The surface this binder covers is a patch on one face of a 4'-phosphopantetheinyl transferase domain-containing protein from unclassified Flavobacteriales, built from strand and loop segments that lie far apart in sequence. Enzymes of this family transfer a phosphopantetheine arm onto carrier proteins. The sequence used here may be only one domain of the full protein.

Target sequence: MPILQKKNNSVHQQIGVWHILESIDDLINLLKIKGFDVNNLLETKNELRLKQWLAVRLLLLEFYPNETINYDKFGKPFLANGVEISVSHANEYAAITLNTEKKCGIDIEKISTKVEKIKHKFLNEKELALANSFEKLTAFWCAKEALYKLYGEKELIFNEQLLLEPLNESLIKGTIKHGDKAEEHNLVVEKIDDFLLVYTI

The binder is a nanobody, a single antibody domain that reaches its target mainly through three loops, CDR1, CDR2 and CDR3. Its residues are numbered sequentially along the chain, not by an antibody scheme.

Starting binder sequence: QVKLQESGGGLVQPGGSLRLSCASSVPFSSIAVMGWYRQAPGKQRELVAGINPNGMIEYADSVKGRFTISRDDAKNTVFLQMNSLTTEDTAVYYCNAHLGVNKKPKDYWGQGTQVTVSS

Structure prediction before any mutation:
């Protein structure tokens, strides 16, 4: 199925996940049917990147059929209707979260050894001791990426300014530290095949 | 500018019913969440019910099973059916249009309609 998840966590938050099985032409045709202006496609030679780009727009239109994705000066996506949006994609998956009440972040990643090589750059000592598997390590990476996207500005030091406290197997308390300020955000961890989906609530 | 007009408040006996209406000056496609709030004397304004464009509905625990929020998109109107009313439901009820966290203003409010439950 092209749409893997389409859910409302509350009146304020939606989550969408697209499992990309379609050809580029099929995805473009789906967008045409929904009224998308296909003269504004991403110019890229990367076929997978284009499929991911198209799937994100399809997901958005499932929730807000008259919206388009814009980007601010930091590259953070935004919508004209004032709803917060965060997007992520990995391999054959695209994901979005939408929130009418507060900032949000989402990240999807394949569970892999890739994060092992960089774990000391994004985790502090407490977090390193807790991340005792590739799955947990990948979950912590996704959680920090989601927090970074929620923050939406540059120059956060992951192992110093993004702090994680796992509450259980599917829930992480995250803290964004900037100057004397600290923001707390809970994150949900979901497993989809060999991928992790992590989003703020 | 969003203008919200509530109606349907009044005096009712305990166990009775009322139906509130809120007409919006703009289509619901322009509004992220429509809601009803209430404020009793000396208390803070509290959420009663909310509805989003995808049909997701939330209720305060105190009204679940007794109140029903609904909408008529063609008339740009949201409703609150209030059944099995008690004196604890006595308050001014406000309609809210939440446009989104990044809008200025992010919320519009009606002027309120009084609901009084008294024997």
């Amino acid at each position: 199925m092209p749409i893997l998840q389409k859910k409302n966590n509350s009146v304020h938050q939606q989550i969408g996940v697209w499992h990309i099985l379609e050809s580029i032409d099929d995805l473009i045709n789906l967008l045409k049917i929904k009224g998308f202006d296909v003269n504004n496609l991403l110019e890229t030679k990367n076929e997978l990147r284009l499929k991911q780009w198209l799937a994100v727009r399809l997901l958005l239109l499932e929730f807000y059929p008259n919206e388009t994705i814009n980007y601010d000066k930091f590259g953070k996506p935004f919508l004209a209707n004032g709803v917060e949006i965060s997007v992520s994609h990995a391999n054959e998956y695209a994901a979005i979260t939408l929130n009418t009440e507060k900032k949000c972040g989402i990240d999807i990643e394949k569970i892999s050894t890739k994060v092992e090589k960089i774990k000391h750059k994004f985790l502090n000592e407490k977090e390193l001791a807790l991340a005792n598997s590739f799955e947990k390590l990948t979950a912590f990476w996704c959680a920090k990426e989601a927090l970074y996207k929620l923050y939406g500005e540059k120059e956060l030091i992951f192992n110093e300014q993004l702090l994680l406290e796992p509450l259980n197997e599917s829930l992480i308390k995250g803290t964004i530290k900037h100057g004397d300020k600290a923001e707390e955000h809970n994150l949900v961890v979901e497993k989809i095949d060999d991928f992790l989906l992590v989003y703020t609530i | 500018q969003v203008k919200l007009q509530e109606s349907g408040g009044g005096l009712v006996q305990p166990g009775g019913s009322l139906r509130l209406s809120c007409a919006s000056s703009v289509p619901f496609s322009s509004i992220a969440v429509m809601g009803w709030y209430r404020q009793a004397p000396g208390k803070q304004r509290e959420l009663v019910a909310g509805i989003n464009p995808n049909g997701m509905i939330e209720y305060a625990d105190s009204v679940k099973g007794r109140f029903t929020i609904s909408r008529d998109d063609a008339k740009n109107t949201v409703f609150l059916q209030m059944n099995s009313l008690t004196t604890e439901d006595t308050a001014v009820y406000y309609c809210n249009a939440h446009l989104g966290v990044n809008k200025k203003p992010k919320d519009y409010w009606g002027q309120g309609t009084q609901v009084t439950v008294s024997s």

On the target, the strand part of the patch holds Asn8, Ser10 and Gln14. The loops add Val11, His12, Tyr64, Ala80, Asn81, Gly82, Val83, Thr100 and Glu101. The patch therefore mixes small greasy side chains, polar groups, exposed backbone and one acid. No binding was measured for anything described here: the structures and the outcomes alike were computed. Each trial altered the incumbent, the best design up to that point, and a variant replaced it only if it was predicted to be better.

Trial 1 made two substitutions in the binder's CDR2, Asn54 to Leu and Glu58 to Asn. The double mutant was classified as affinity-reducing, by prediction, and the incumbent stayed. Neither the starting design nor the variant gave a trustworthy modelled placement on the target, so no contacts explain the result. In chemical terms, the pair swapped a polar side chain for a greasy one and removed a negative charge, and the two effects cannot be separated.

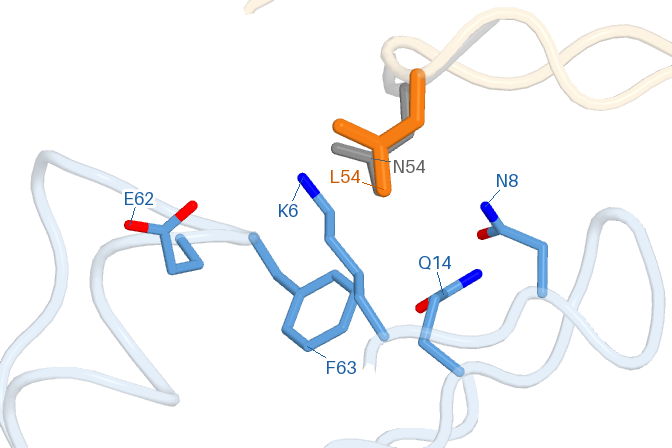
Close-up of binder substitutions Asn54 to Leu and Glu58 to Asn, old side chains gray, new ones orange and target residues blue, including Asn8, Gln14 and Glu62. These views use one predicted model apiece and draw its polar contacts as dashes; only those that persist from model to model count as bonds in the text.

Trial 2 changed Asn102 to Leu in CDR3. With this substitution, binding was predicted to weaken, and the incumbent was kept. Again, neither model placed the binder reliably, so the contacts are silent. The change replaced a polar amide with a greasy side chain of similar size, which may have suited the loop or its surroundings less well.

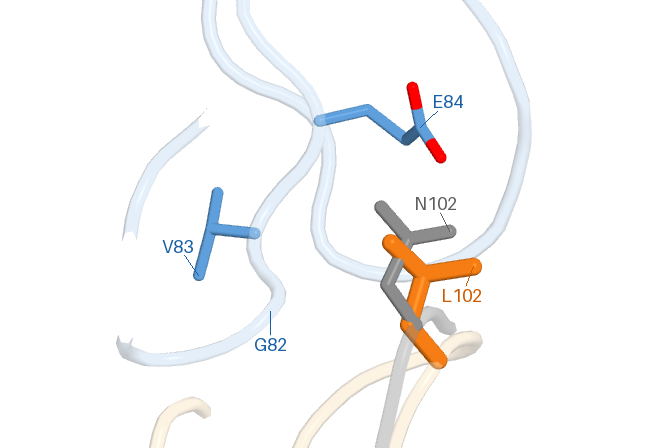
Close-up of binder substitution Asn102 to Leu, with target residues Gly82, Val83 and Glu84.

Trial 3 combined Val33 to Thr in CDR1 with Gly100 to Arg in CDR3. The variant's predicted binding underperformed the incumbent's, so neither substitution was carried forward. Without a dependable pose on either side, the contacts could not say why. The first change made a greasy position more polar; the second put a long, charged side chain where there had been none. Either could have done the harm.

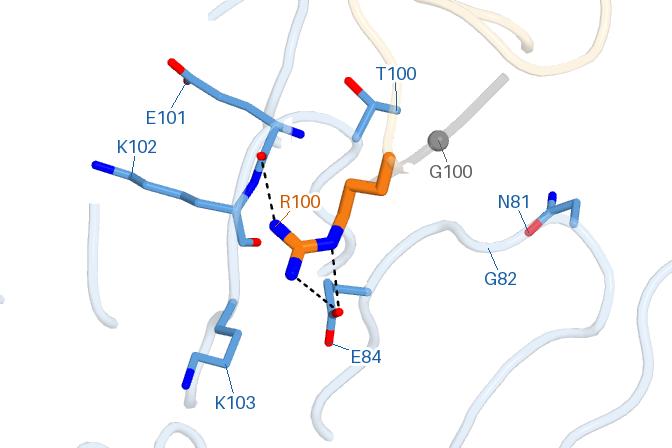
Close-up of binder substitution Gly100 to Arg, with target residues including Asn81, Thr100 and Glu101.

Trial 4 paired Ala32 to Leu in CDR1 with His98 to Arg in CDR3. Predicted binding to the target after the two substitutions was improved, tentatively, and the variant became the incumbent. Neither original residue had a reliable modelled contact. In the new model, Leu32 rested against the target's Val83, while Arg98 lay against His12 and Thr100 and its side chain hydrogen-bonded to the backbone of Thr100. A larger greasy side chain and a long polar one probably gave the binder more to hold, but the trial does not show which mattered more.

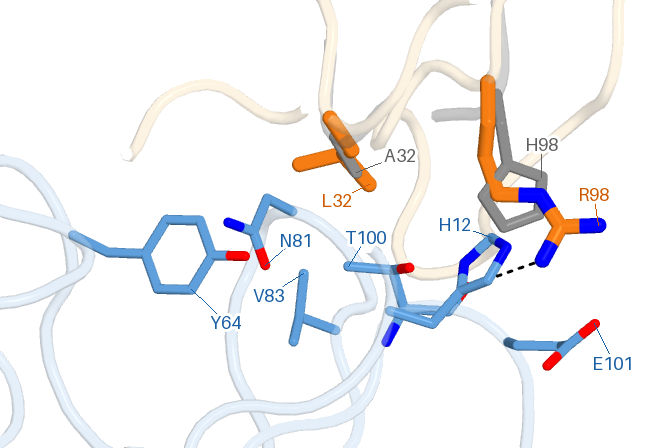
Close-up of binder substitutions Ala32 to Leu and His98 to Arg, with target residues including His12, Val83 and Thr100.

Trial 5 changed Asn52 to Ser in CDR2. The substitution was classified as affinity-reducing, by prediction, and Asn52 was retained. In the incumbent, Asn52 made only light contact with the target's Asn8, Val11 and Gln14. With Ser52, the model no longer settled on a reliable placement. Serine is shorter and lacks asparagine's amide, so it probably had less to offer this polar stretch of strand.

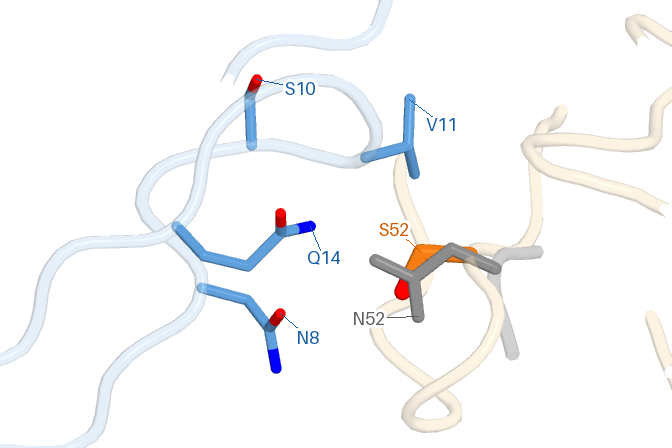
Close-up of binder substitution Asn52 to Ser, with target residues Asn8, Ser10, Val11 and Gln14.

Trial 6 changed Leu32 to Ile in CDR1. With this substitution, binding was predicted to weaken, and Leu32 stayed in the incumbent. Leu32 had been packed against the target's Val83; with Ile32, confidence in the modelled placement was lost. The two side chains are equally greasy and contain the same atoms, so the difference probably lies in shape, isoleucine being branched closer to the backbone.

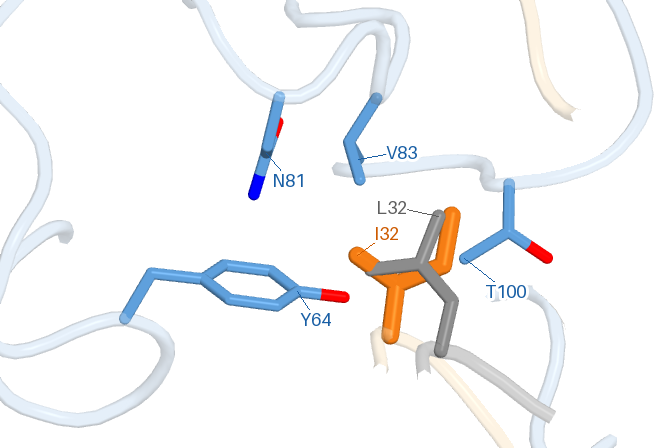
Close-up of binder substitution Leu32 to Ile, with target residues Tyr64, Asn81, Val83 and Thr100.

Trial 7 changed Met56 to Phe in CDR2. The variant's predicted binding outperformed the incumbent's, and Phe56 was carried forward. Met56 had packed against the target's Asn8 and Ser10. Phe56 kept both neighbours and added Val11. The likely benefit is the broad, greasy face of the aromatic ring, which can cover more of the strand and the start of the loop beside it.

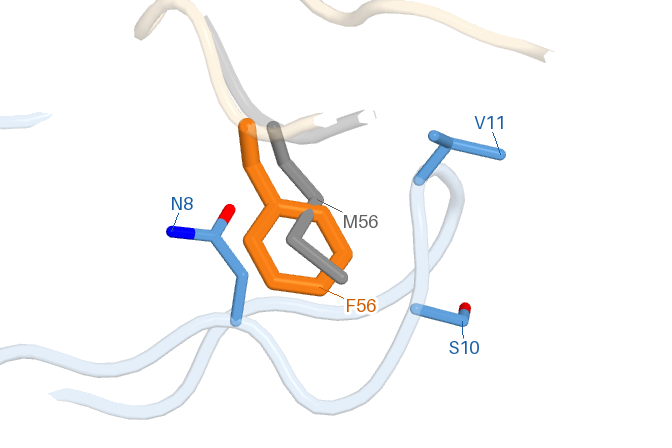
Close-up of binder substitution Met56 to Phe, with target residues Asn8, Ser10 and Val11.

Trial 8 combined Leu32 to Tyr in CDR1 with Phe56 to Val in CDR2. Predicted binding to the target after the two substitutions was sharply reduced, and the incumbent was kept. Before the change, Leu32 touched Tyr64, Val83 and Thr100, and Phe56 touched Asn8, Ser10 and Val11. Afterwards neither position had a trustworthy contact. Valine is much smaller than phenylalanine, and tyrosine is bulkier and more polar than leucine, so both sites may have suffered; the trial cannot divide the blame.

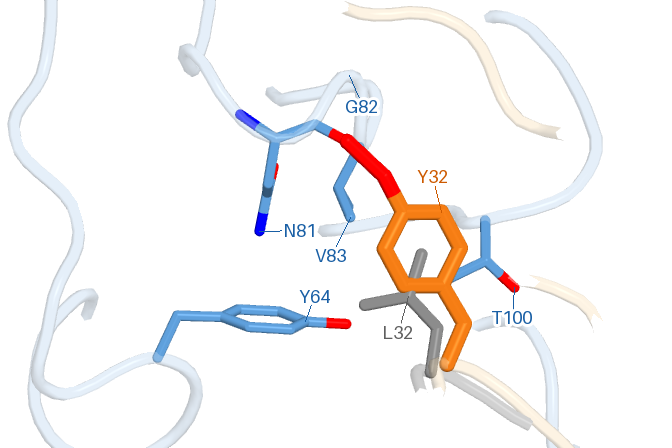
Close-up of binder substitution Leu32 to Tyr, with target residues including Tyr64, Val83 and Thr100.

Trial 9 paired Val33 to Leu in CDR1 with Arg98 to Lys in CDR3. The double mutant was classified as affinity-reducing, by prediction, and was set aside. Val33 had packed against the target's Val11, His12 and Thr100, but Leu33 kept only Val11. Lys98 merely grazed His12 and Thr100 and lost arginine's hydrogen bond to the Thr100 backbone. Leu32 also came away from Thr100, and Glu58 from Ser10. Lysine keeps the positive charge but not arginine's larger, flat head group, which may be part of the reason.

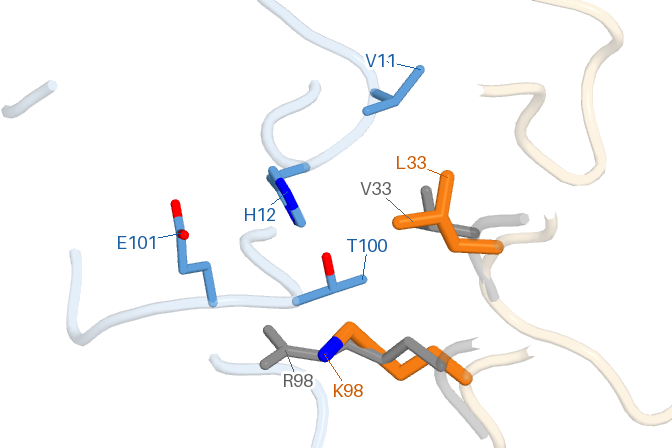
Close-up of binder substitutions Val33 to Leu and Arg98 to Lys, with target residues Val11, His12, Thr100 and Glu101.

Trial 10 changed Val33 to Tyr in CDR1. With this substitution, binding was predicted to weaken by a large margin, and Val33 remained. Tyr33 still packed against the target's Val11 and His12 but lost Thr100. One missing neighbour hardly accounts for so large a drop. Tyrosine is far bulkier than valine, and fitting it into the space may have carried a cost that the contacts do not display.

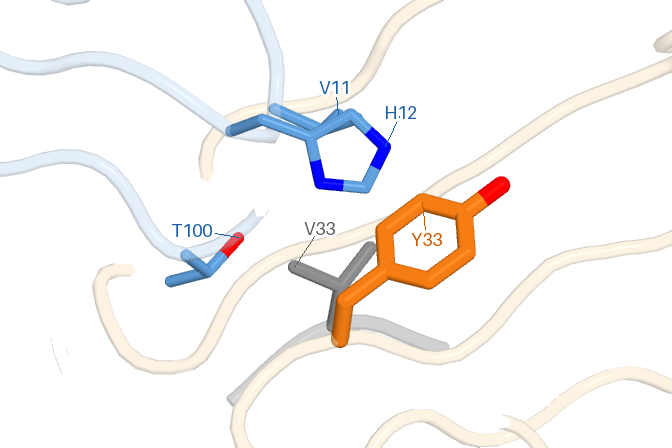
Close-up of binder substitution Val33 to Tyr, with target residues Val11, His12 and Thr100.

Trial 11 combined Lys103 to Gly with Pro105 to Val, both in CDR3. The variant's predicted binding outperformed the incumbent's, and both substitutions were carried forward. Lys103 had shared a backbone-to-backbone hydrogen bond with the target's Ala80; Gly103 only brushed Ala80, Asn81 and Gly82. Pro105 had packed against Gly82, whereas Val105 covered Val83 as well. Elsewhere, Arg98 moved its packing from Thr100 to Glu101. The added greasy contact with Val83 may have outweighed the lost hydrogen bond, though the pair was never split.

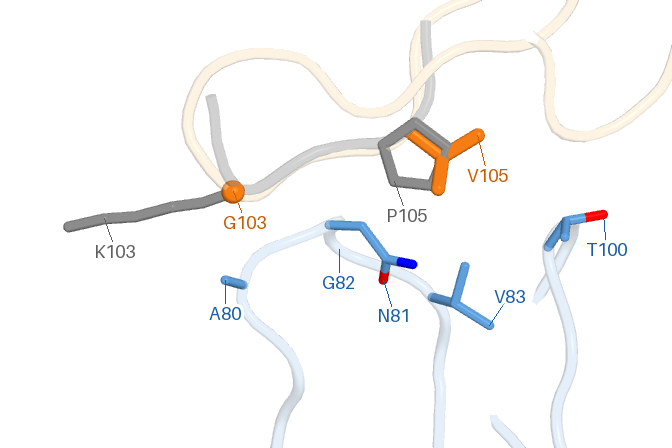
Close-up of binder substitutions Lys103 to Gly and Pro105 to Val, with target residues including Ala80, Gly82 and Val83.

Trial 12 changed Gly100 to Ser in CDR3. Predicted binding to the target after the substitution was unchanged, tentatively, and the incumbent kept its glycine. Gly100 had only skimmed the target's Asn81. Ser100 packed against that residue, and its side chain hydrogen-bonded to the Asn81 backbone. An extra polar contact need not bring a net gain, perhaps because these groups could already hydrogen-bond to water.

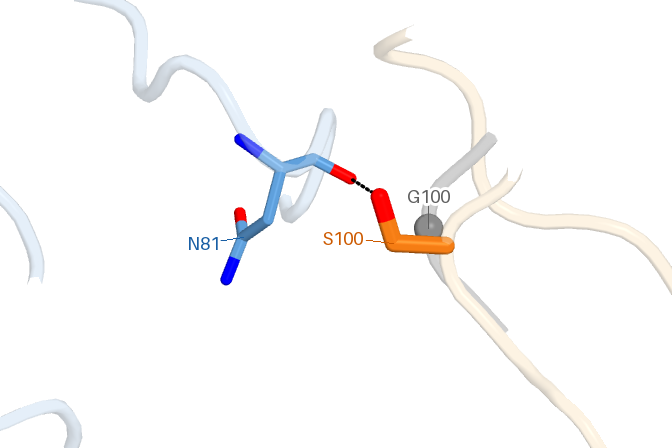
Close-up of binder substitution Gly100 to Ser, with target residue Asn81.

Trial 13 changed Phe56 to Tyr in CDR2. The substitution was classified as affinity-neutral, by prediction, and Phe56 stayed. Both side chains packed against the target's Asn8, Ser10 and Val11. Tyrosine keeps the aromatic ring and adds a hydroxyl, which formed no new contact in the model. The shared ring is the probable reason the two came out alike.

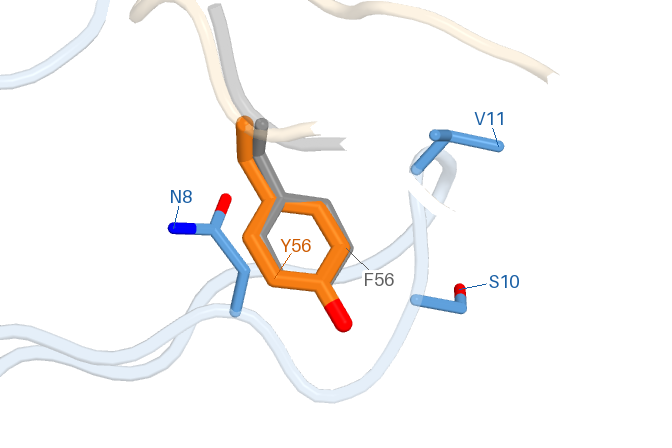
Close-up of binder substitution Phe56 to Tyr, with target residues Asn8, Ser10 and Val11.

Trial 14 changed Asp107 to Ala in CDR3. With this substitution, binding was predicted to improve, and Ala107 entered the incumbent. Neither residue held a lasting contact with the target, and Arg98 even lost its hydrogen bond to the Thr100 backbone, so the contacts do not explain the gain. The change did remove a negative charge, which might have eased repulsion from acids on the target, but that remains a guess.

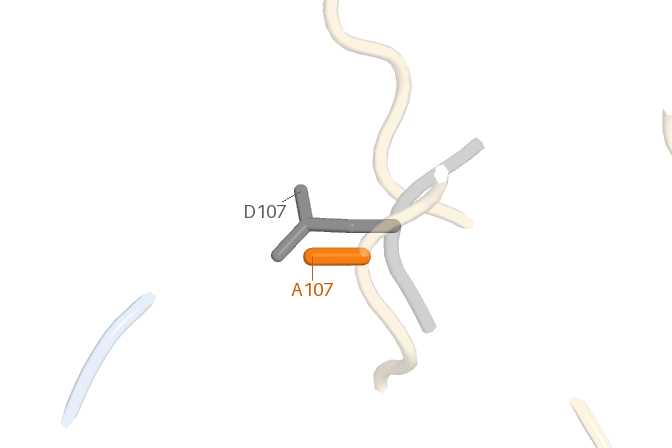
Close-up of binder substitution Asp107 to Ala, with no target residue close enough to be drawn.

Trial 15 changed Lys104 to Arg in CDR3. The variant's predicted binding paralleled the incumbent's, and Lys104 was retained. Both side chains made only glancing contact with the target's Asn81 and Gly82. The positive charge was also preserved, so it is unsurprising that little changed.

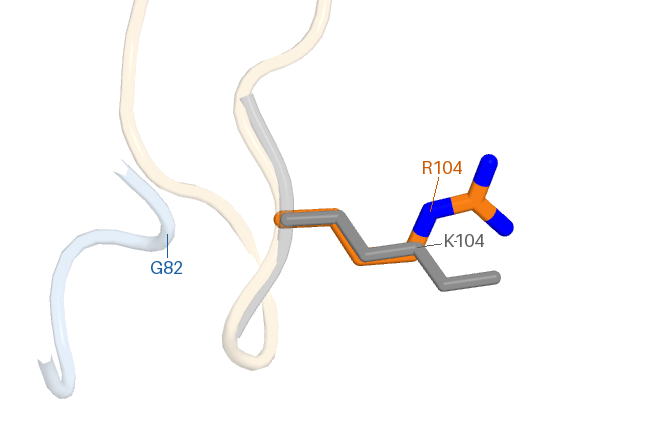
Close-up of binder substitution Lys104 to Arg, with target residue Gly82.

Trial 16 paired Phe56 to Ile in CDR2 with Gly103 to Pro in CDR3. Predicted binding to the target after the two substitutions was sharply reduced, and neither was kept. Phe56 had packed against Asn8, Ser10 and Val11; Ile56 held only Asn8. Pro103 grazed Gly82 but no longer Ala80, and Asn52 lost its hydrogen bond to Asn8. Isoleucine lacks the broad ring of phenylalanine, which fits the shrunken contact, but the rigid proline may have contributed too.

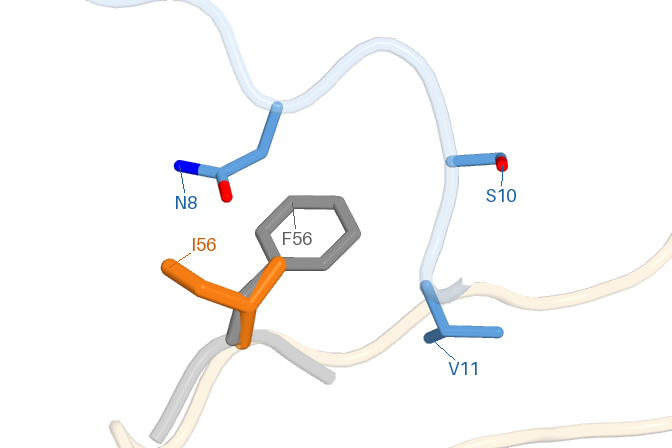
Close-up of binder substitution Phe56 to Ile, with target residues Asn8, Ser10 and Val11.

Trial 17 changed Gly100 to His in CDR3. The substitution was classified as affinity-reducing, by prediction, and Gly100 stayed. His100 packed against the target's Asn81, and its side chain hydrogen-bonded to the backbone of Ala80. Meanwhile, Leu32 lost its packing against Val83. The bulk of histidine may have disturbed its surroundings enough to cancel the local gain.

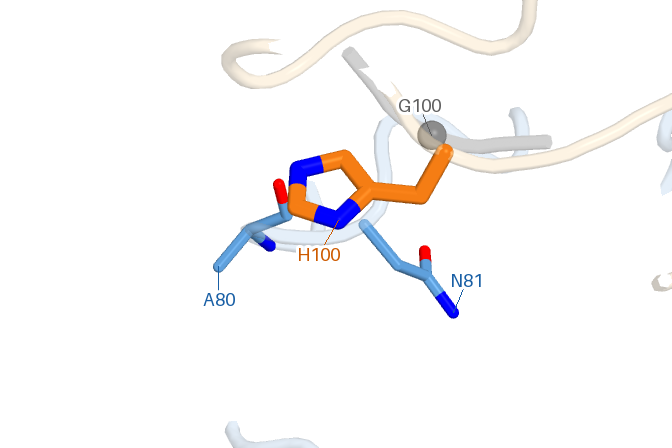
Close-up of binder substitution Gly100 to His, with target residues Ala80 and Asn81.

Trial 18 combined Leu32 to Tyr with Val33 to Ile, both in CDR1. With these substitutions, binding was predicted to weaken by a large margin, and the incumbent was kept. Locally, little seemed wrong: Tyr32 packed against Asn81 and Val83, and Ile33 kept Val11, His12 and Thr100. Asn52 even gained packing against Val11. But the binder's Tyr37 lost its hydrogen bond to His12, and Arg98 lost both its packing and its salt bridge with Glu101. Loss of that charge pairing is a plausible cause, though the two substitutions cannot be told apart.

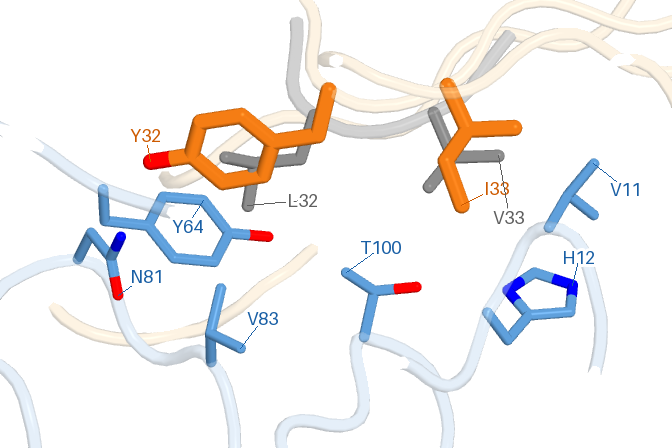
Close-up of binder substitutions Leu32 to Tyr and Val33 to Ile, with target residues including Val11, His12, Val83 and Thr100.

The incumbent after trial 18 was the overall best, and its predicted binding was far better than the starting design's. It carried Leu32, Phe56, Arg98, Gly103, Val105 and Ala107, and its modelled placement on the target was now confident.

Final binder sequence: QVKLQESGGGLVQPGGSLRLSCASSVPFSSILVMGWYRQAPGKQRELVAGINPNGFIEYADSVKGRFTISRDDAKNTVFLQMNSLTTEDTAVYYCNARLGVNGKVKAYWGQGTQVTVSS

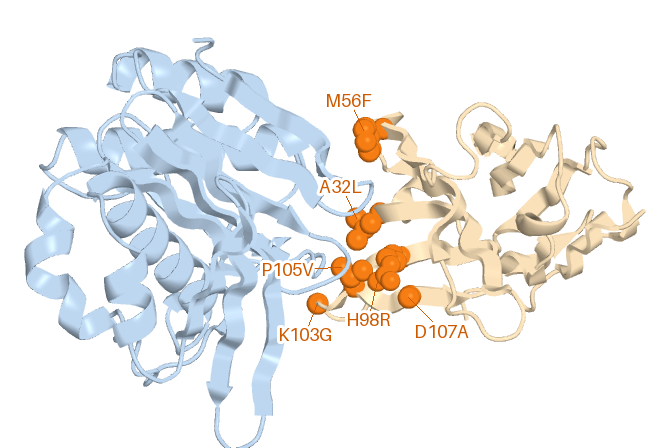
The whole final complex, target pale blue and binder pale orange, with the side chains that differ from the starting design shown as orange spheres.

Taken together, the predictions favored a binder that met this target with compact greasy side chains in CDR1, an aromatic ring in CDR2 and a well-placed positive charge in CDR3. At position 32, leucine suited the loop around Val83; isoleucine alone was predicted to be worse, and tyrosine appeared only in pairs that fared far worse. At position 33, valine sat among Val11, His12 and Thr100. Tyrosine there was strongly disfavored, while threonine, leucine and isoleucine failed only alongside other changes.

Position 56 called for a broad side chain over Asn8, Ser10 and Val11. Phenylalanine and tyrosine served equally well, methionine less well, and the smaller valine and isoleucine fell in pairs that did badly. Nearby, Asn52 hydrogen-bonded to Asn8 in the final model, and shortening it to serine was unfavorable. Glu58 packed against Ser10 and its side chain hydrogen-bonded to the Val11 backbone, which makes it worth keeping, although its replacement was tested only together with another change.

In CDR3, arginine at position 98 packed against His12 and Glu101 and paired its charge with Glu101. Lysine looked like a poor substitute, with the doubt that Val33 changed in the same trial. Position 105 favored valine against Gly82 and Val83, in a gain shared with glycine at 103. Position 100 was best left small: serine was tolerated, histidine was not, and arginine failed in a pair. Lysine and arginine were interchangeable at position 104, while Asn102 was better left alone and alanine was preferred at 107, both for reasons the contacts do not reveal.

What the predictions warn against is bulk at positions 33 and 100, loss of the ring at 56, and counting a new hydrogen bond as a gain before checking what the rest of the interface gave up for it.